Our target is the flagellar secretion chaperone FliS from Thermodesulfobacteriales.

Target sequence: MALATYKQVETTTFTDKGWILLKLYEGLLESVRMATKAILAGNMAEKGRHLTKAIAIVGELNAALDRNLQEELVANLEGLYLFIQQELTWANLKNEVSHLKNVEKVLNILYEAWKEAVKQERKAEKENE

Starting binder sequence: MTRKEYYLKQLKALKKALKSIAKIFGGKMAKEKIKKLLKEFAEFFASQGLADEDELEKILEED

The predicted pose of the binder on its target:
């Protein structure tokens, strides 16, 4: 049910779609953490590299939403992804880790929820085999 | 939109997103986890001066 919120990837199964979503969140979280380290270390080149990657991943998450479903979930996720993009932009402009901490808090919450959803869909699929 | 209104909007969106995601695994356990996660969000942003605790508690108590 929740994985139907995202468009199907051309060559993937439903199990692979859940895996891809979790990997995108994991990569995004890592990029945010590395950008935080880079700002604290005064390494602006590393900050730029990791924030560019983070912004790209959020863009992929936002682009992957299936807006034809017009579900409340899609609208709320879109709003949250836009919020994350704005916080990442502010972190980059101001060199302030507080914006990255905001992003990480929201992302960890969403990631935990998606991880449980993927686990439950995988369990349900096995029981129907 | 004020700074505090901006972050309050995100809490509301997060609450609704978590409720929709939780419908997959339902039950009391899922509701308790959602409540804990939303409280963590609320406490974090209140500690940053980005949200009013009273407004956050209202949202946490709804559904």

Every structure and outcome here was predicted by computation, and none has been tested in the laboratory.

## Variant 1

The predicted effect of Y6G with I24W, both in the binder's first helix, was negative. In the starting design, our first reference, Tyr6 lay against the target's Phe83 and Trp90, and Ile24 against its Ala2 and Ala117. The variant could not be placed reliably, so we cannot say whether the lost ring or the added bulk mattered more.

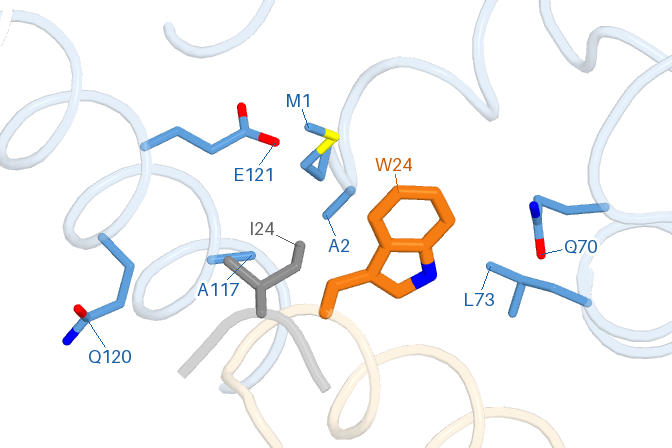
I24W near target Ala2 and Ala117, with the old side chain gray, the new one orange and target residues blue. Dashes in these pictures mark polar contacts in a single prediction; the text counts only contacts that most of the models share.

## Variant 2

The predicted affinity conferred by A17V, in the first helix, exceeded that of the reference. Alanine had only grazed the target's Leu73, Asn76, Leu77 and Leu80, whereas valine settled against them all. Its extra methyl groups probably filled a mostly hydrophobic gap. Although binder Ile21 lost touch with Leu73, this became the reference.

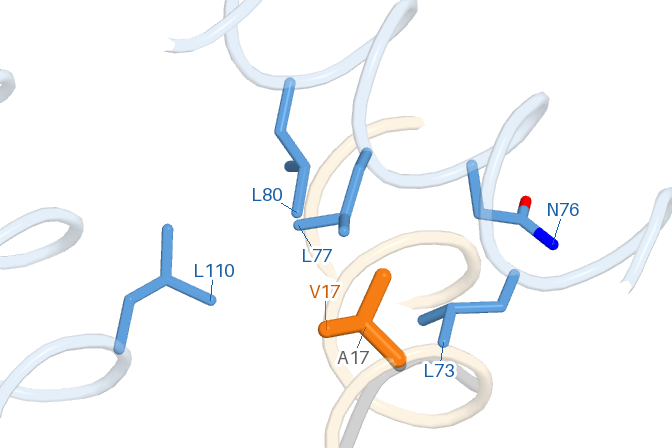
A17V among target Leu73, Asn76, Leu77 and Leu80.

## Variant 3

Relative to the reference, F25S and F45V, one in each helix, left the predicted association about the same. Phe25 had reached the target's Phe14, Ala117 and Glu121, and serine kept only Ala117. Valine lost Phe45's contact with target Asn102, which binder Tyr7 picked up. Neither ring seemed essential here, but the reference stayed.

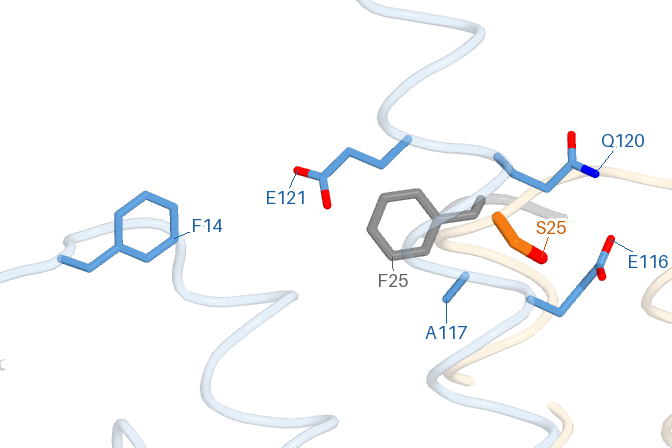
F25S beside target Phe14, Ala117 and Glu121.

## Variant 4

For Y6F with I21L, both in the first helix, the prediction was a setback. Without its hydroxyl, residue 6 kept target Phe83 but traded Trp90 for Gln86. Leucine, like Ile21, met target Ala113 and Trp114. Losing Trp90 may have mattered, though the two edits cannot be separated.

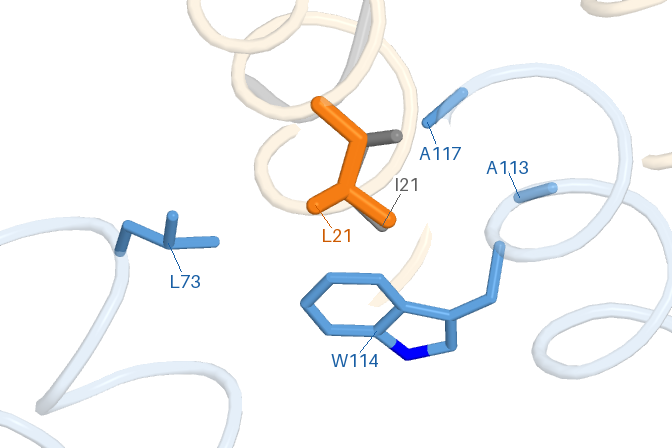
I21L against target Ala113 and Trp114.

## Variant 5

The variant carrying V17L and F25W, again in the first helix, was predicted to perform worse than the reference. Leucine reached target Leu110 but gave up Asn76 and Leu80, while tryptophan left Phe25's partners for target Ala113 and Glu116. Either larger side chain may have fitted less well.

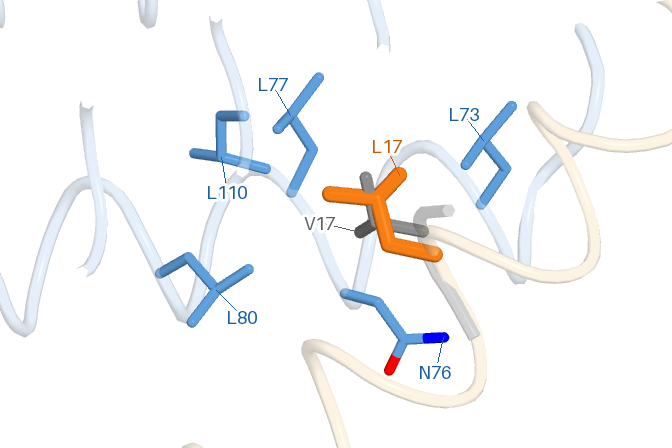
V17L among target Leu73, Leu77, Leu80 and Leu110.

## Variant 6

The modelled effect of L14M in the first helix and F45L in the second was strongly positive. Methionine kept Leu14's contacts with target Leu80, Ile109 and Leu110 and added Val106, as a flexible, unbranched chain might on an uneven hydrophobic surface. Residue 45 let go of target Asn102, and binder Phe41 gained target Lys105. Neither edit was tested alone, and both entered the reference.

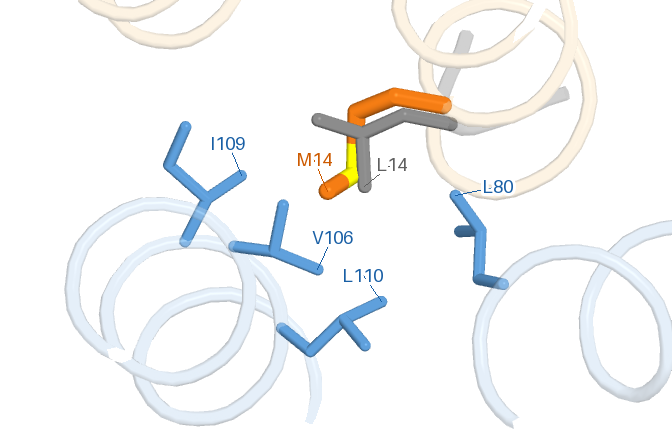
L14M against target Leu80, Val106, Ile109 and Leu110.

## Variant 7

With M14H in the first helix and M29F in the second, predicted affinity trailed the reference by a wide margin. Met14 had occupied that hydrophobic patch, and Met29 had touched target Ala113 and Glu116. No dependable binding arrangement emerged. Polar histidine among aliphatic side chains is a plausible cause, though Phe29 may have contributed.

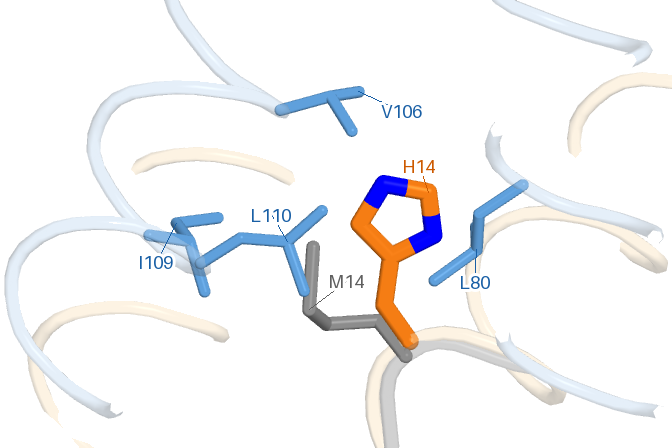
M14H near target Leu80, Val106, Ile109 and Leu110.

## Variant 8

R3N and Y7D, early in the first helix, greatly weakened the predicted association. Residue 3 had no lasting contact before or after. Tyr7, however, had rested on target Phe83 and Glu87 and hydrogen-bonded to the latter. Short, acidic aspartate did none of this and may have been repelled by Glu87. Binder Tyr6 also lost target Trp90.

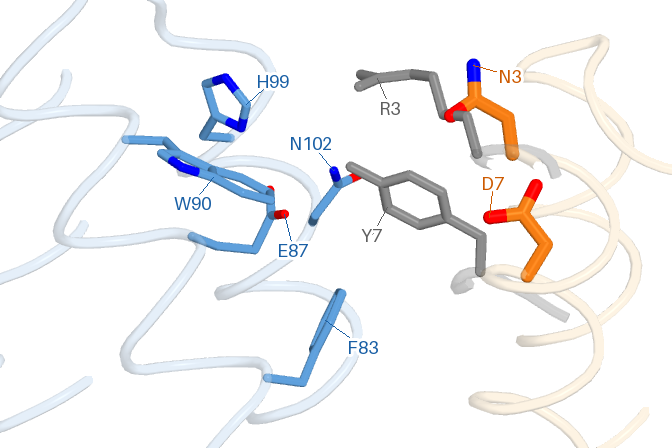
Y7D and R3N near target Phe83, Glu87, Trp90 and His99.

## Variant 9

L37N, in the second helix, was a major predicted setback. Asparagine still touched target Ile109, just as leucine had. But touching is only part of the story: a polar amide probably made a poor partner for that hydrocarbon side chain.

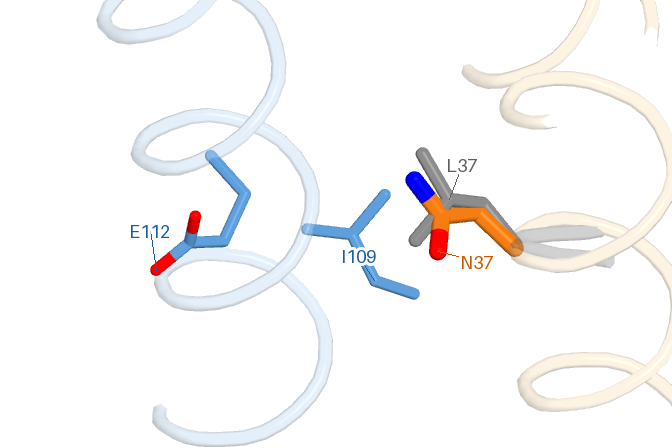
L37N beside target Ile109 and Glu112.

## Variant 10

The Y6E variant was expected to perform far worse than the reference. At this first-helix position, glutamate kept target Phe83 but lost Trp90, and neighbouring binder Tyr7 stopped leaning on target Glu87. A negative charge presumably suited this aromatic, partly acidic surface poorly.

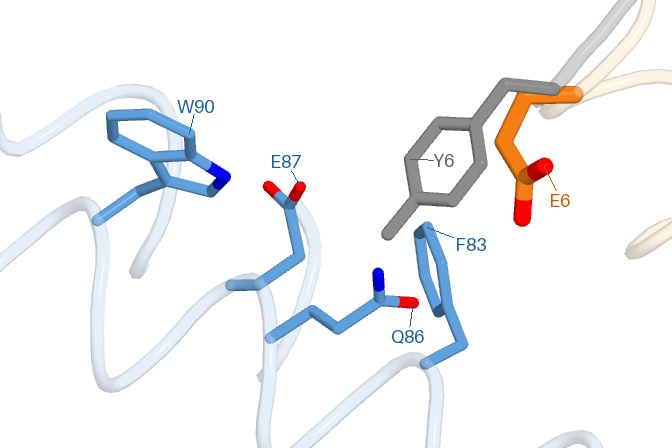
Y6E near target Phe83, Glu87 and Trp90.

## Variant 11

The computed effect of Y7R with I24Y, at opposite ends of the first helix, was strongly negative. Arginine kept target Phe83 but, despite its positive charge, lost Tyr7's hydrogen bond to Glu87. Binder Tyr6 again lost Trp90. Tyrosine at 24 added target Ala2 and Leu73 to Gln70, so a broader contact there did not rescue the pair.

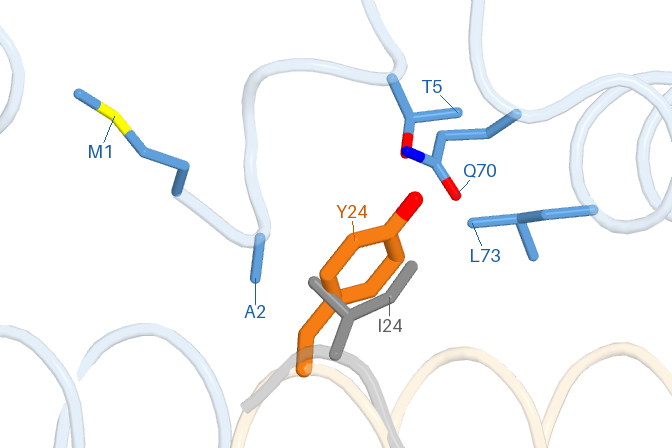
I24Y beside target Ala2, Gln70 and Leu73.

## Variant 12

The affinity predicted for L18A with F25L, both in the first helix, fell far short of the reference. Alanine hardly reached target Ile109, which Leu18 had covered. Residue 25 kept target Ala117 but exchanged Ala2 and Glu121 for Glu116 and Gln120. Since an earlier variant had tolerated serine at 25, shortening residue 18 is the likelier cause.

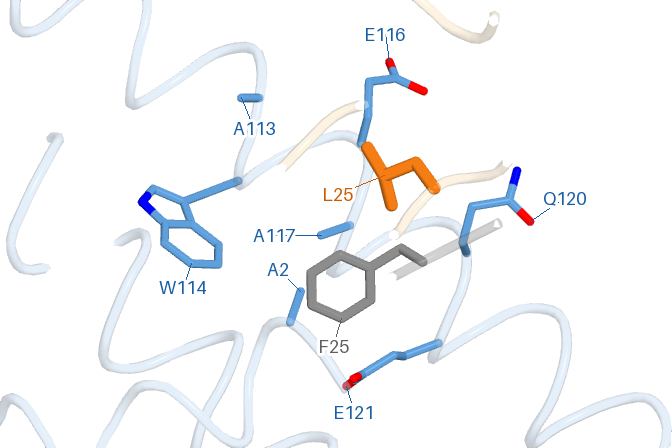
F25L near target Glu116, Ala117 and Gln120.

## Variant 13

Relative to the reference, L18M sharply weakened the modelled association. Methionine kept target Ile109 and even added Ala113, so the contacts do not explain this result. Perhaps this first-helix position needed leucine's branched shape.

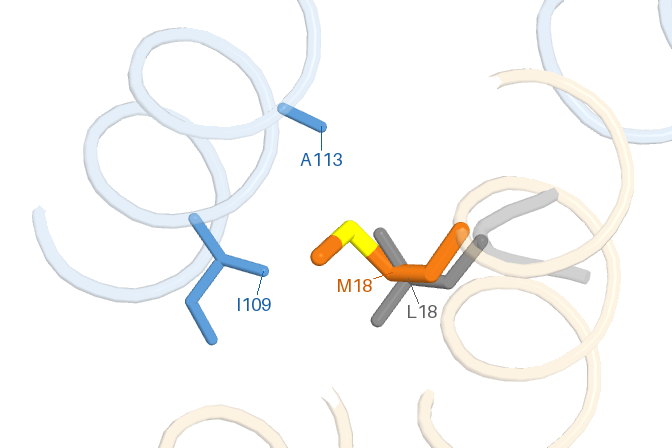
L18M against target Ile109 and Ala113.

## Variant 14

For V17A, which restored the original first-helix residue, the prediction was a large setback. Alanine lost target Leu77 and only brushed Leu73, Asn76 and Leu80. We have now seen this exchange alone in both directions, and both favored valine, probably because it filled the space.

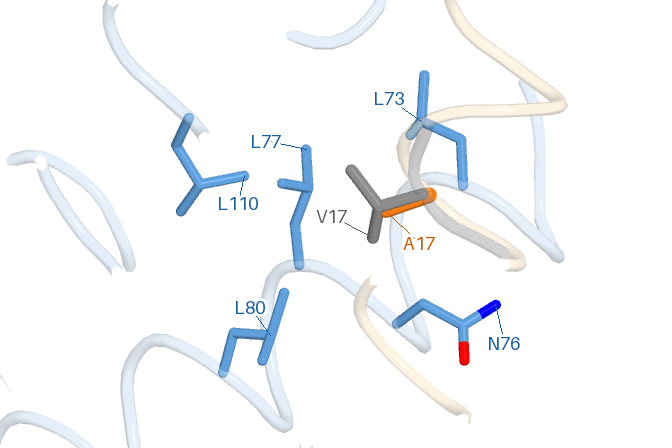
V17A among target Leu73, Asn76, Leu77 and Leu80.

## Variant 15

The R3I variant was predicted to perform on par with the reference, which stayed in place. Neither side chain, near the start of the first helix, engaged the target consistently. That tolerance suggests that Y7D caused the loss in variant 8.

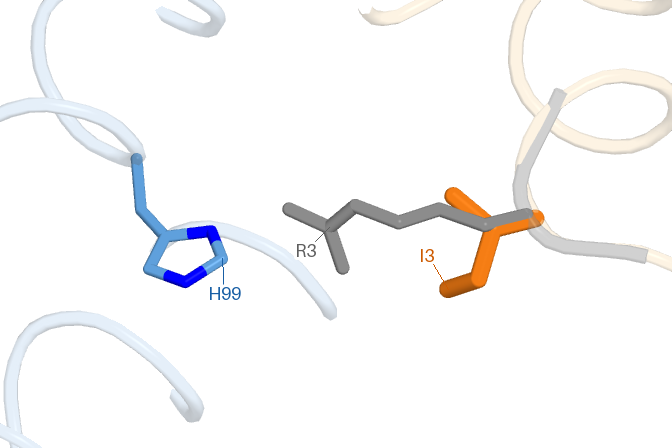
R3I with target His99.

## Variant 16

The predicted effect of M29E with F44Y, both in the second helix, was positive. Tyrosine kept Phe44's packing against target Lys101, Asn102 and Lys105, while adding hydrogen bonds to the Asn102 side chain and the backbones of Lys101 and Asn102. Glutamate gave up Met29's contacts with target Ala113 and Glu116. The new hydroxyl offers an attractive explanation, but it was never tested alone. Both edits joined the reference.

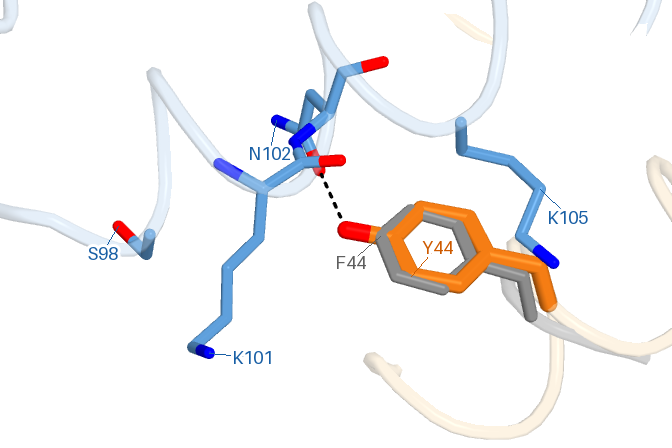
F44Y beside target Lys101, Asn102 and Lys105.

## Variant 17

With G27S in the connecting loop and L37K in the second helix, predicted affinity trailed the reference. Residue 27 made no persistent contact either way. Lysine still met target Ile109, but binder Lys33 lost its salt bridge to target Glu116, and binder Tyr44 its hydrogen bond to the target's Lys101 backbone. As with asparagine, polarity at 37 may have been costly, though the loop edit could also have mattered.

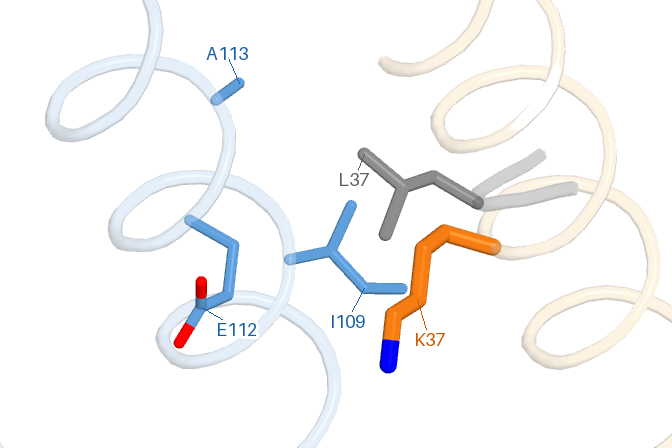
L37K near target Ile109, Glu112 and Ala113.

## What this target wants

The best design was variant 16, carrying L14M, A17V, M29E, F44Y and F45L. It was predicted to bind far better than the start, with a confidently modelled interface.

Final binder sequence: MTRKEYYLKQLKAMKKVLKSIAKIFGGKEAKEKIKKLLKEFAEYLASQGLADEDELEKILEED

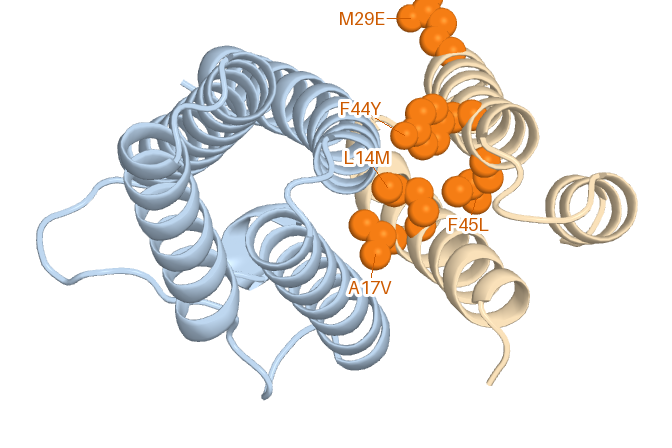
The final complex, with the target pale blue, the binder pale orange and side chains that differ from the start as orange spheres.

The predictions favored a closely fitted hydrophobic centre. That meant valine at binder position 17 against the target's Leu73, Leu77 and Leu80, methionine at 14 reaching Val106 and Leu110, and leucines at 18 and 37 against Ile109. Binder Phe41 also covered Ile109, and Ile21 met the target's Ala113 and Trp114.

Around that centre, they favored tyrosines: at 6 against the target's Phe83 and Trp90, at 7 bonding to its Glu87, and at 44 bonding to its Lys101 and Asn102. Binder Lys33 and Glu40 formed salt bridges with target Glu116 and Lys105, respectively, though neither was edited. Positions 3, 25, 29 and 45 appeared more forgiving.

The predictions disfavored polar residues at 37, charges in place of Tyr6 or Tyr7, alanine at 17 and methionine at 18. On evidence from paired edits only, they also argued against histidine at 14, leucine at 17, alanine at 18 and large aromatic rings at 24.